The target is the sulfur carrier subunit of molybdopterin synthase from Pirellulaceae, a small protein from the pathway that makes the molybdenum cofactor; the sequence used here may be one domain of it.

Target sequence: MTSTAPLRILLFAGVRDAAGCDVANVAVDHPVTAAKVIESVAAQIPAAAPLIGVSRLAVDGRYVGPDHVIRHADVELALIPPVSGG

The site combines a greasy patch with a charged rim. Leu10, Phe12 and Ile80 supply much of the nonpolar surface, with Val83 and Tyr63 nearby. Around them sit the arginines Arg8, Arg16, Arg56 and Arg62, along with the acidic Asp22 and Glu76.

The binder is a 66-residue minibinder: a helix followed by three strands, which supply the contacts.

Starting binder sequence: NMKEELKKEFWRLFEEKLKKEGSPATVKSINLDVNEGKLYVFVVLIEDGEEELMIMTVEDAFEMLQ

The two are predicted to dock like this:
Amino acid sequence: MTSTAPLRILLFAGVRDAAGCDVANVAVDHPVTAAKVIESVAAQIPAAAPLIGVSRLAVDGRYVGPDHVIRHADVELALIPPVSGG
Amino acid sequence: NMKEELKKEFWRLFEEKLKKEGSPATVKSINLDVNEGKLYVFVVLIEDGEEELMIMTVEDAFEMLQ
Repeated sequence: MTSTAPLRILLFAGVRDAAGCDVANVAVDHPVTAAKVIESVAAQIPAAAPLIGVSRLAVDGRYVGPDHVIRHADVELALIPPVSGG
Repeated sequence: NMKEELKKEFWRLFEEKLKKEGSPATVKSINLDVNEGKLYVFVVLIEDGEEELMIMTVEDAFEMLQ
């Protein structure tokens, strides 16, 4: 019954600006990969999708790779865009 | 500038913590950003050319650095 609890993703820097919001909430079935989470956020916020697509996901304050598996909604997620040109 | 002073303080504190723990890692960057009215610190550590990001609220960072 709780397999679809929404994931709450904090949006920082340019992703927040492009999305116009601080947080995205996506409904996903667990377990889910980081790549799928990023895809889901991009689908939900088309205005920010290009930037989200090249952003990295942090789980509990640390970057993870695209194959990283998220098993529970009780984690802190963040999307951080790449630094372009510095 | 309050943000620049805070970045400097976190740089010092993280470097001190790494040294106390015997870690070979060093601080590469400290940045601040706001989300939902909370201030977050972004710490990038570097060890052997590999970078690691840590993100936490300022409050949590100060607690960790005690």

At the start, the binder's Asp33 paired with target Arg16 and its Glu36 with Arg8, while Tyr40, Phe42 and Ile55 covered nonpolar surface. Each candidate below carried one or more changes to the parent sequence, meaning the best design so far. Structures and outcomes alike come from computer models, not from measurements.

The first candidate combined Phe42Ile and Val44Phe on strand 2 with Leu53Val on strand 3. It is predicted to strengthen binding greatly, and it became the parent sequence. Ile42 kept the contact with target Phe12, and Val53 touched Arg62 as well as Tyr63. Position 44, which had no steady contact as valine, now reached Ile80 and Val83 as phenylalanine. That added nonpolar contact probably helped, although the three changes were not separated. The gain came despite the loss of a salt bridge between the binder's Glu52 and Arg62.

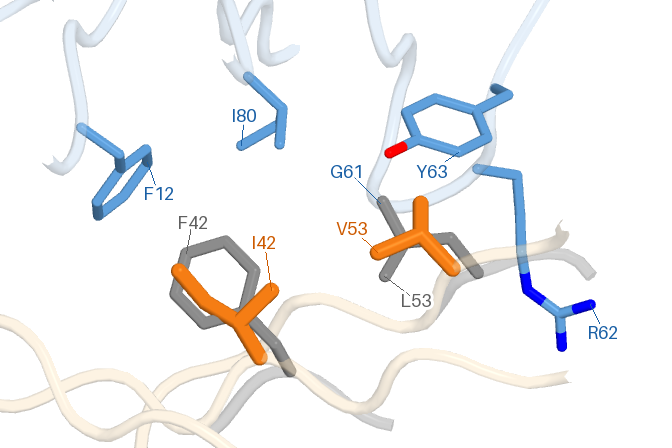
Leu53Val and Phe42Ile near target residues Phe12, Arg62, Tyr63 and Ile80, with the old side chains in gray, the new ones in orange and the target in blue. Dashes in these pictures mark polar contacts in a single prediction; the description keeps to bonds found in a majority of the models.

Next came Ile42Phe, Phe44Thr and Val53Leu, which restored the starting residues at 42 and 53 and put a small polar one at 44. Predicted binding is much reduced, so the parent sequence stayed. Phe42 still met Phe12 and Leu53 still met Tyr63, but Thr44 lost the contacts with Ile80 and Val83. Threonine offers less nonpolar surface than phenylalanine, a likely part of the loss. The Glu52 salt bridge to Arg62 returned without rescuing the candidate.

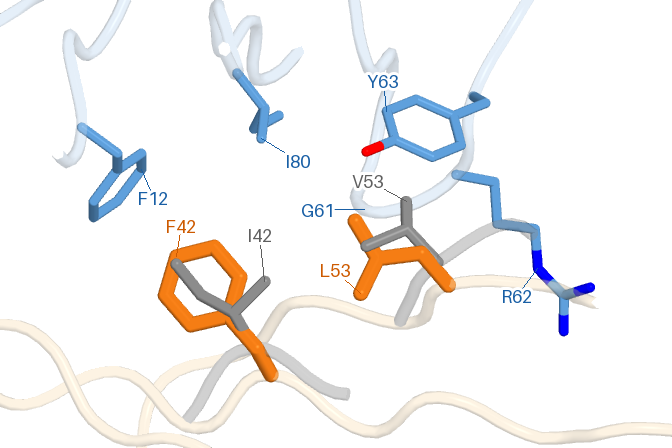
Val53Leu and Ile42Phe near target residues Phe12, Arg62, Tyr63 and Ile80.

Another candidate carried Tyr40Lys on strand 2 with Glu52Gln and Val53Phe on strand 3. It falls far behind in the prediction and was not kept. In the parent, Tyr40 lay against Leu10 and Phe12, Val53 met Arg62 and Tyr63, and Glu52 made only slight contact with Tyr63. The model could not place the changed binder reliably, so its new contacts are unknown. Lysine puts a charge where an aromatic ring had met nonpolar residues, which may have contributed.

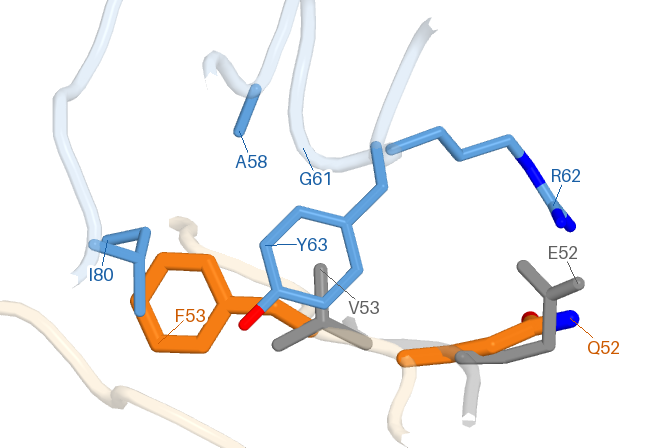
Val53Phe and Glu52Gln near target residues Arg62, Tyr63 and Ile80.

Tyr40Phe, Phe44Leu and Ile55Arg were then tried together. The combination is predicted to weaken binding greatly, and the parent sequence was retained. Ile55 had touched Phe12, Gly61 and Ile80 and formed a backbone-to-backbone hydrogen bond with Gly61; Phe44 had covered Ile80 and Val83. No trustworthy pose emerged for the variant. Arginine's charge is a poor match for the nonpolar neighbors of position 55, a plausible cause, but the milder changes at 40 and 44 cannot be cleared.

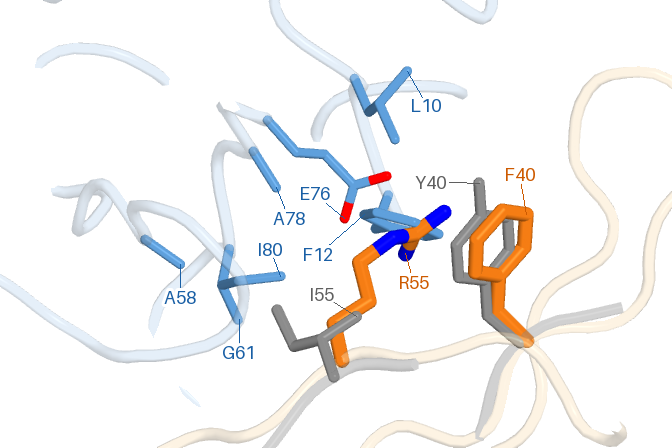
Ile55Arg and Tyr40Phe, laid onto the earlier design's pose, near target residues Leu10, Phe12, Gly61 and Ile80.

The following candidate placed Asp33Ser and Asn35Glu on strand 1 and Phe44Pro on strand 2. Predicted binding is sharply reduced, and the changes were dropped. Asp33 had paired with Arg16 and hydrogen-bonded to the backbone of Ala13, while Asn35's side chain had bonded to the backbone of Leu11 and Asp22. The variant's own contacts could not be resolved. Serine removes the charge that paired with Arg16, and Glu35 brings a negative charge toward Asp22; either could have hurt.

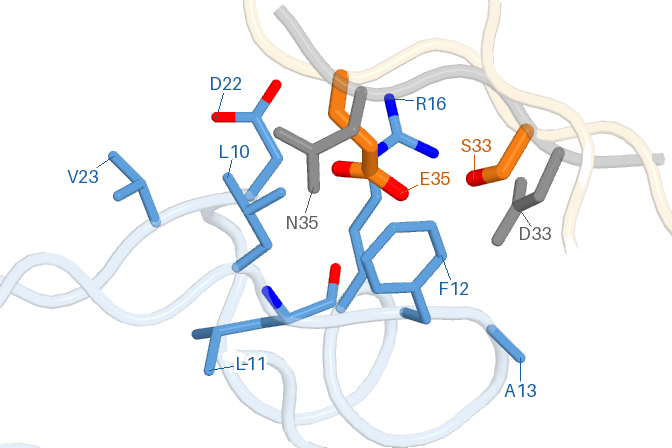
Asn35Glu and Asp33Ser near target residues Leu11, Ala13, Arg16 and Asp22.

Tyr40Met on strand 2 was joined by Glu51Tyr and Glu52Phe on strand 3. This candidate comes out far behind in the prediction, leaving the parent sequence in place. Tyr40 had been in contact with Leu10 and Phe12, whereas the two glutamates had only light contact, Glu51 with Arg56 and Tyr63 and Glu52 with Tyr63. The modelled pose was again too uncertain to interpret. One possible reason is the loss of two negative charges from an edge of the site that carries arginines.

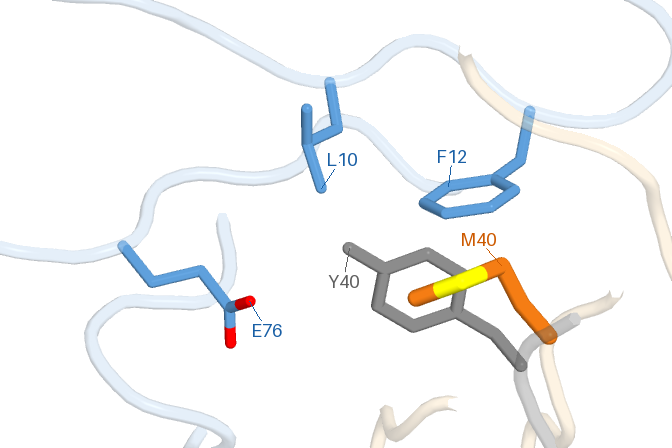
Tyr40Met near target residues Leu10, Phe12 and Glu76.

Leu18Phe on the helix and Asn35Val on strand 1 made up the next candidate. Predicted binding is improved, and both changes were carried forward. Residue 18 had no steady target contact before or after. Val35 gave up the side-chain hydrogen bonds to the backbone of Leu11 and Asp22 but still touched Leu10, Phe12 and Asp22. Valine's nonpolar side chain suits Leu10 and Phe12, so position 35 is the likelier source of the gain, though the pair was never split.

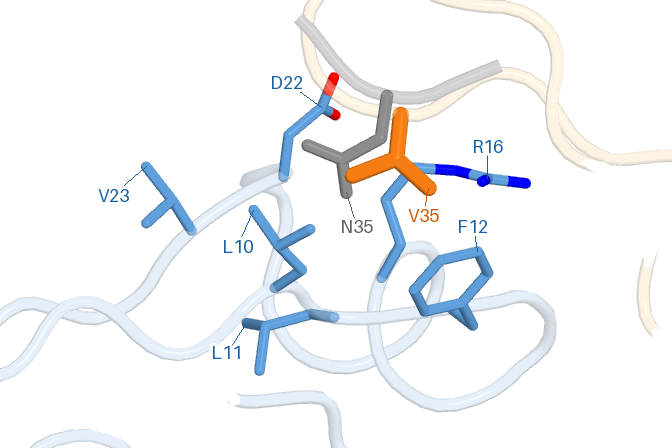
Asn35Val near target residues Leu10, Leu11, Phe12 and Asp22.

Ile55Leu on strand 3 was tested alone. It comes out ahead in the prediction and entered the parent sequence. Leu55 kept its contacts with Phe12 and Ile80, touched Gly61 as well, and preserved the backbone hydrogen bond there. Nearby, Val53 gained contact with Ile80, and Glu51's backbone bonded to Arg56. Since this was the only change, the gain belongs to it: leucine appears to suit this nonpolar pocket better than the equally greasy isoleucine.

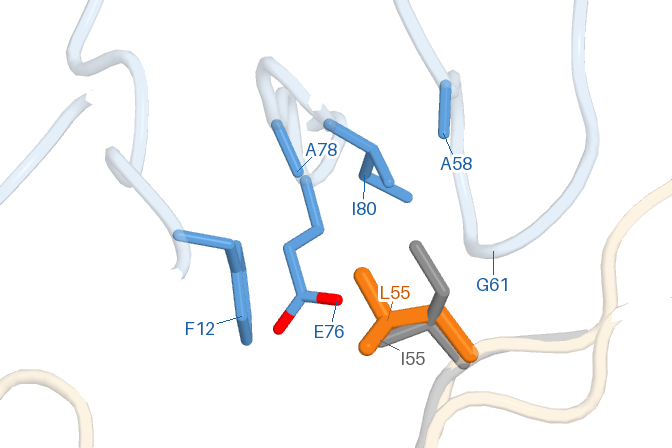
Ile55Leu near target residues Phe12, Gly61 and Ile80.

Two tryptophans came next, Val34Trp and Val35Trp on strand 1, with Phe44Leu on strand 2. Binding is predicted to weaken greatly, so none of the three was adopted. Val34 had contributed a backbone hydrogen bond to Arg16, Val35 had touched Leu10, Phe12 and Asp22, and Phe44 had covered Ile80 and Val83. The variant's pose was not dependable. Tryptophan is far larger than valine, and crowding on strand 1 is one possible explanation.

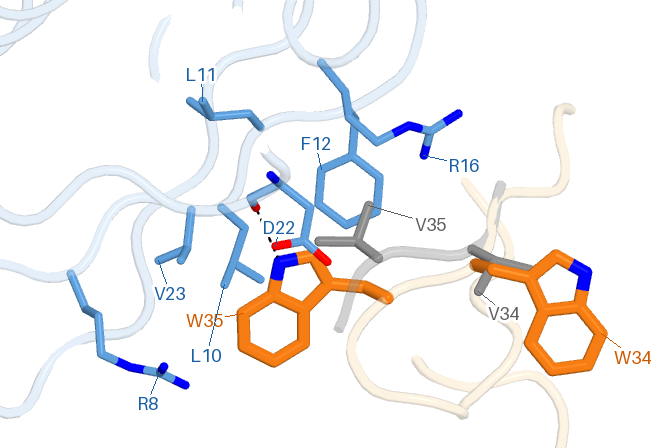
Val35Trp and Val34Trp near target residues Leu10, Phe12, Arg16 and Asp22.

Lys3Glu on the helix was combined with Glu51Asp and Met54Glu on strand 3. Predicted binding is unchanged, and the parent sequence stayed. Residue 3 never touched the target. Asp51 lost the backbone hydrogen bond to Arg56, while Glu54 kept Met54's contact with Arg62 and added a salt bridge. Opposite charges explain the new pairing, but it brought no net predicted gain here.

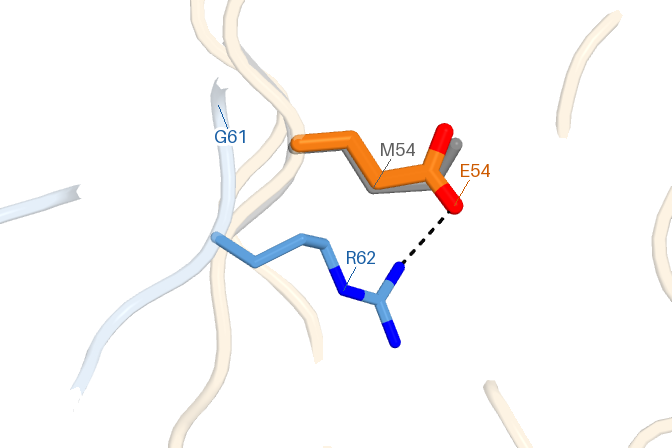
Met54Glu near target residues Gly61 and Arg62.

Glu51Asp returned, this time with Lys8Ala on the helix. The prediction shows no meaningful difference from the parent sequence, which was kept. Position 8 made no steady contact either way. Asp51 again lost the backbone bond to Arg56, leaving slight contact with Arg56 and Tyr63. Aspartate retains glutamate's charge, which may be why the change was tolerated.

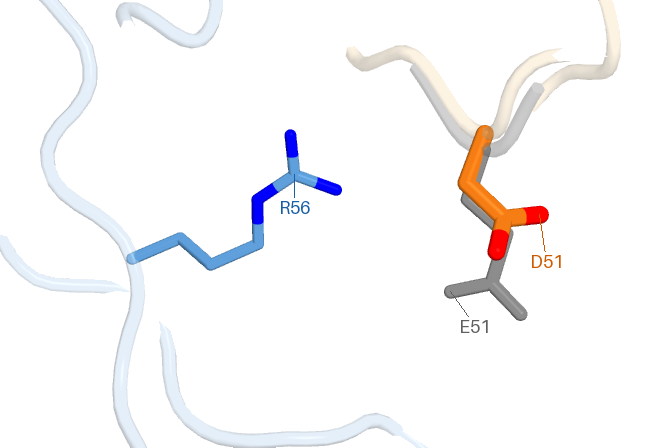
Glu51Asp near target residue Arg56.

Gly37Met in the loop was paired with two lysines on strand 3, Glu51Lys and Met54Lys. This candidate lands level with the parent sequence, which was not replaced. Met37, like Gly37, only grazed Asp22. Lys51 lost the backbone bond to Arg56, and Lys54 sat near Arg62 with the same charge. Like charges repel, so a penalty might have been expected; the contacts do not explain its absence.

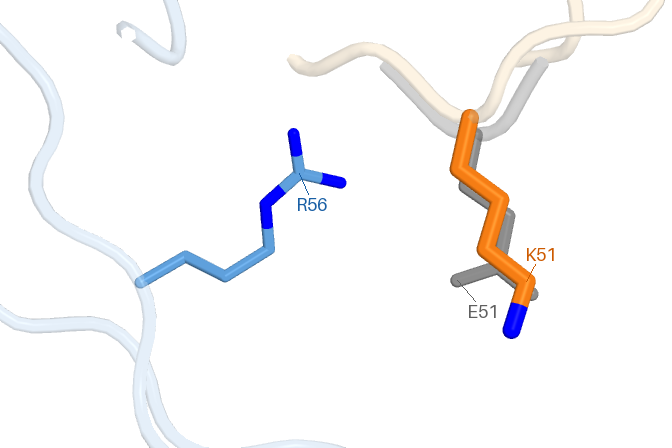
Glu51Lys near target residue Arg56.

Trp11His on the helix and Val43Ile on strand 2 formed another pair. Predicted binding holds steady, and the parent sequence remained. Neither position had a steady target contact before or after the change, which fits the flat result.

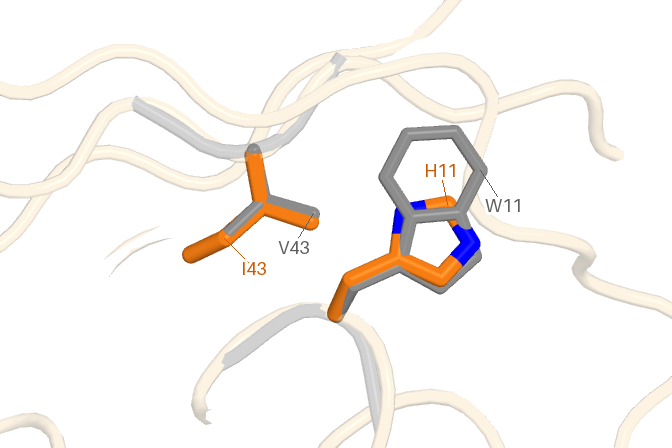
Trp11His and Val43Ile, with no target residue close enough to be drawn.

Ile42Phe was then tried by itself on strand 2. It is predicted to weaken binding, and isoleucine was kept. Both side chains touched Phe12 and Ile80, so the direct contacts do not explain the drop. Glu36 lost its contact with Leu10, and Glu51 lost its backbone bond to Arg56, but that second loss had also occurred in candidates with unchanged predictions. Phenylalanine's larger size may fit less well here.

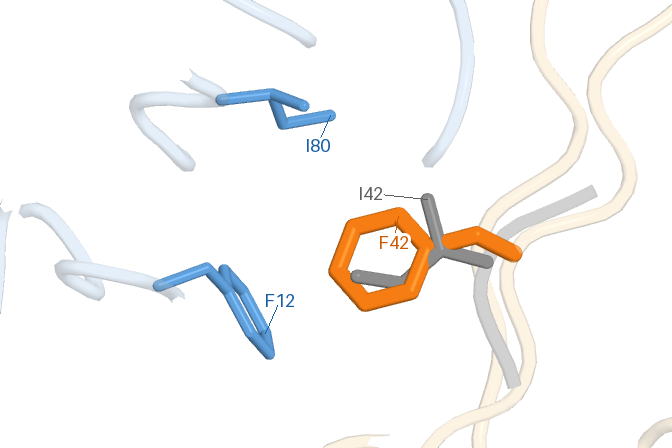
Ile42Phe near target residues Phe12 and Ile80.

Asp33Asn and Val34Ala on strand 1 were joined by Glu51Ala on strand 3. The candidate comes out behind in the prediction and was set aside. Asn33 kept its contact with Phe12 and its side-chain bond to the backbone of Ala13, but lost the salt bridge to Arg16. Ala34 and Ala51 retained their backbone hydrogen bonds to Arg16 and Arg56. Asparagine has no charge to offer Arg16, a likely contributor, though the changes were not separated.

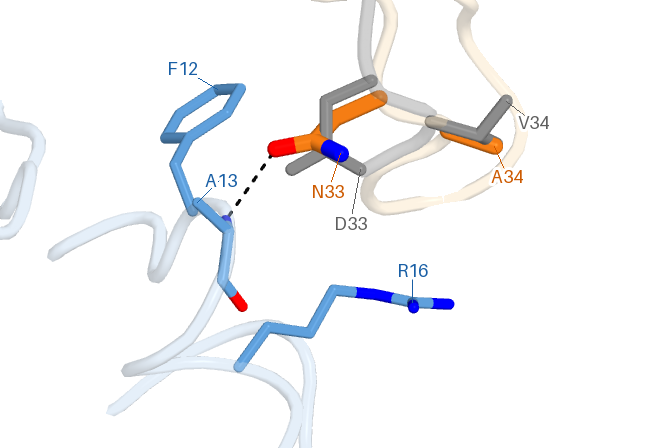
Asp33Asn and Val34Ala near target residues Phe12, Ala13 and Arg16.

Glu36Pro in the loop was combined with Glu47Arg on strand 2 and Glu51Arg on strand 3. Predicted binding is greatly reduced, so the parent sequence held. Pro36 still touched Leu10 but lost the salt bridge to Arg8 and the backbone bond to Asp22. Arg47 lost Glu47's salt bridge to Arg62, and Arg51 lost the backbone bond to Arg56. Replacing acidic residues beside target arginines is a reasonable explanation for the combined loss.

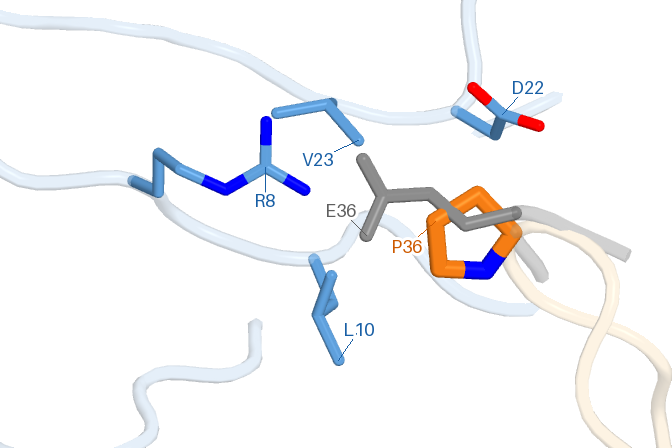
Glu36Pro near target residues Arg8, Leu10, Asp22 and Val23.

Asp33Pro and Val35Tyr on strand 1 were tested with Glu52Asp on strand 3. Binding is predicted to weaken greatly, and the changes were rejected. Asp33 had held Arg16 and the backbone of Ala13, Val35 had met Leu10, Phe12 and Asp22, and Glu52 had only grazed Arg62 and Tyr63. The variant had no reliable pose. Proline cannot replace aspartate's charge opposite Arg16, which may account for part of the loss.

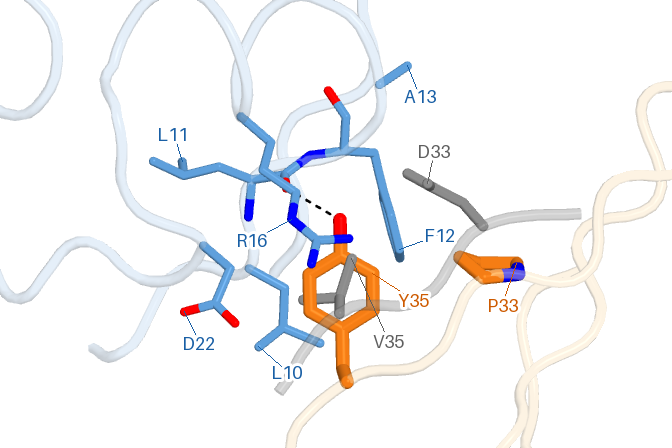
Val35Tyr and Asp33Pro near target residues Leu10, Phe12, Ala13 and Arg16.

The best design overall therefore carries Leu18Phe, Asn35Val, Phe42Ile, Val44Phe, Leu53Val and Ile55Leu, and it is predicted to bind far more strongly than the starting binder.

Final binder sequence: NMKEELKKEFWRLFEEKFKKEGSPATVKSINLDVVEGKLYVIVFLIEDGEEEVMLMTVEDAFEMLQ

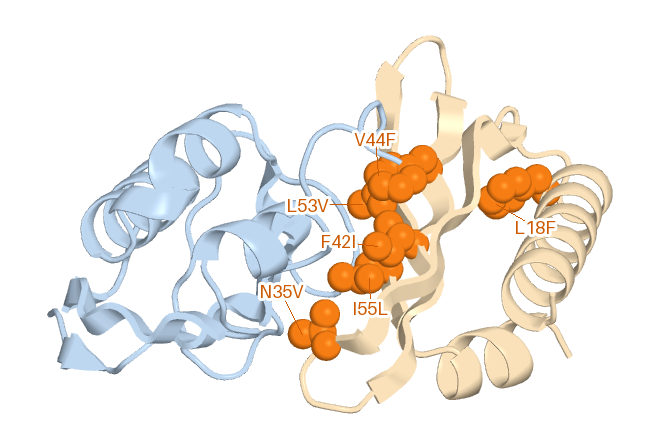
The whole final complex, with the target in pale blue, the binder in pale orange and the side chains that differ from the start as orange spheres.

What this target wants, as far as the predictions show, is a nonpolar center with acidic partners around it. The clearest evidence comes from single changes: leucine is favored over isoleucine at 55, and isoleucine over phenylalanine at 42. Valine at 35 and 53 and phenylalanine at 44 are also favored, but only from combined changes. Tyr40 belongs to the same surface, and every candidate that replaced it lost ground, always alongside other changes.

Around that center, the predictions favor keeping Asp33 opposite Arg16, Glu36 opposite Arg8 and Glu47 opposite Arg62. Candidates that removed these acids all fell behind, though none tested one alone. Position 54 looks tolerant, since methionine, glutamate and lysine gave similar predictions. Position 51 accepted aspartate or lysine in some combinations, while its other replacements appeared only in losing ones. The changes tried at helix positions 3, 8 and 11 made little predicted difference.

The main things to avoid are charge within the nonpolar center, bulky replacements on strand 1, and the loss of acids that face arginines. The first two rest on combined changes whose poses were uncertain, so they are cautions rather than rules.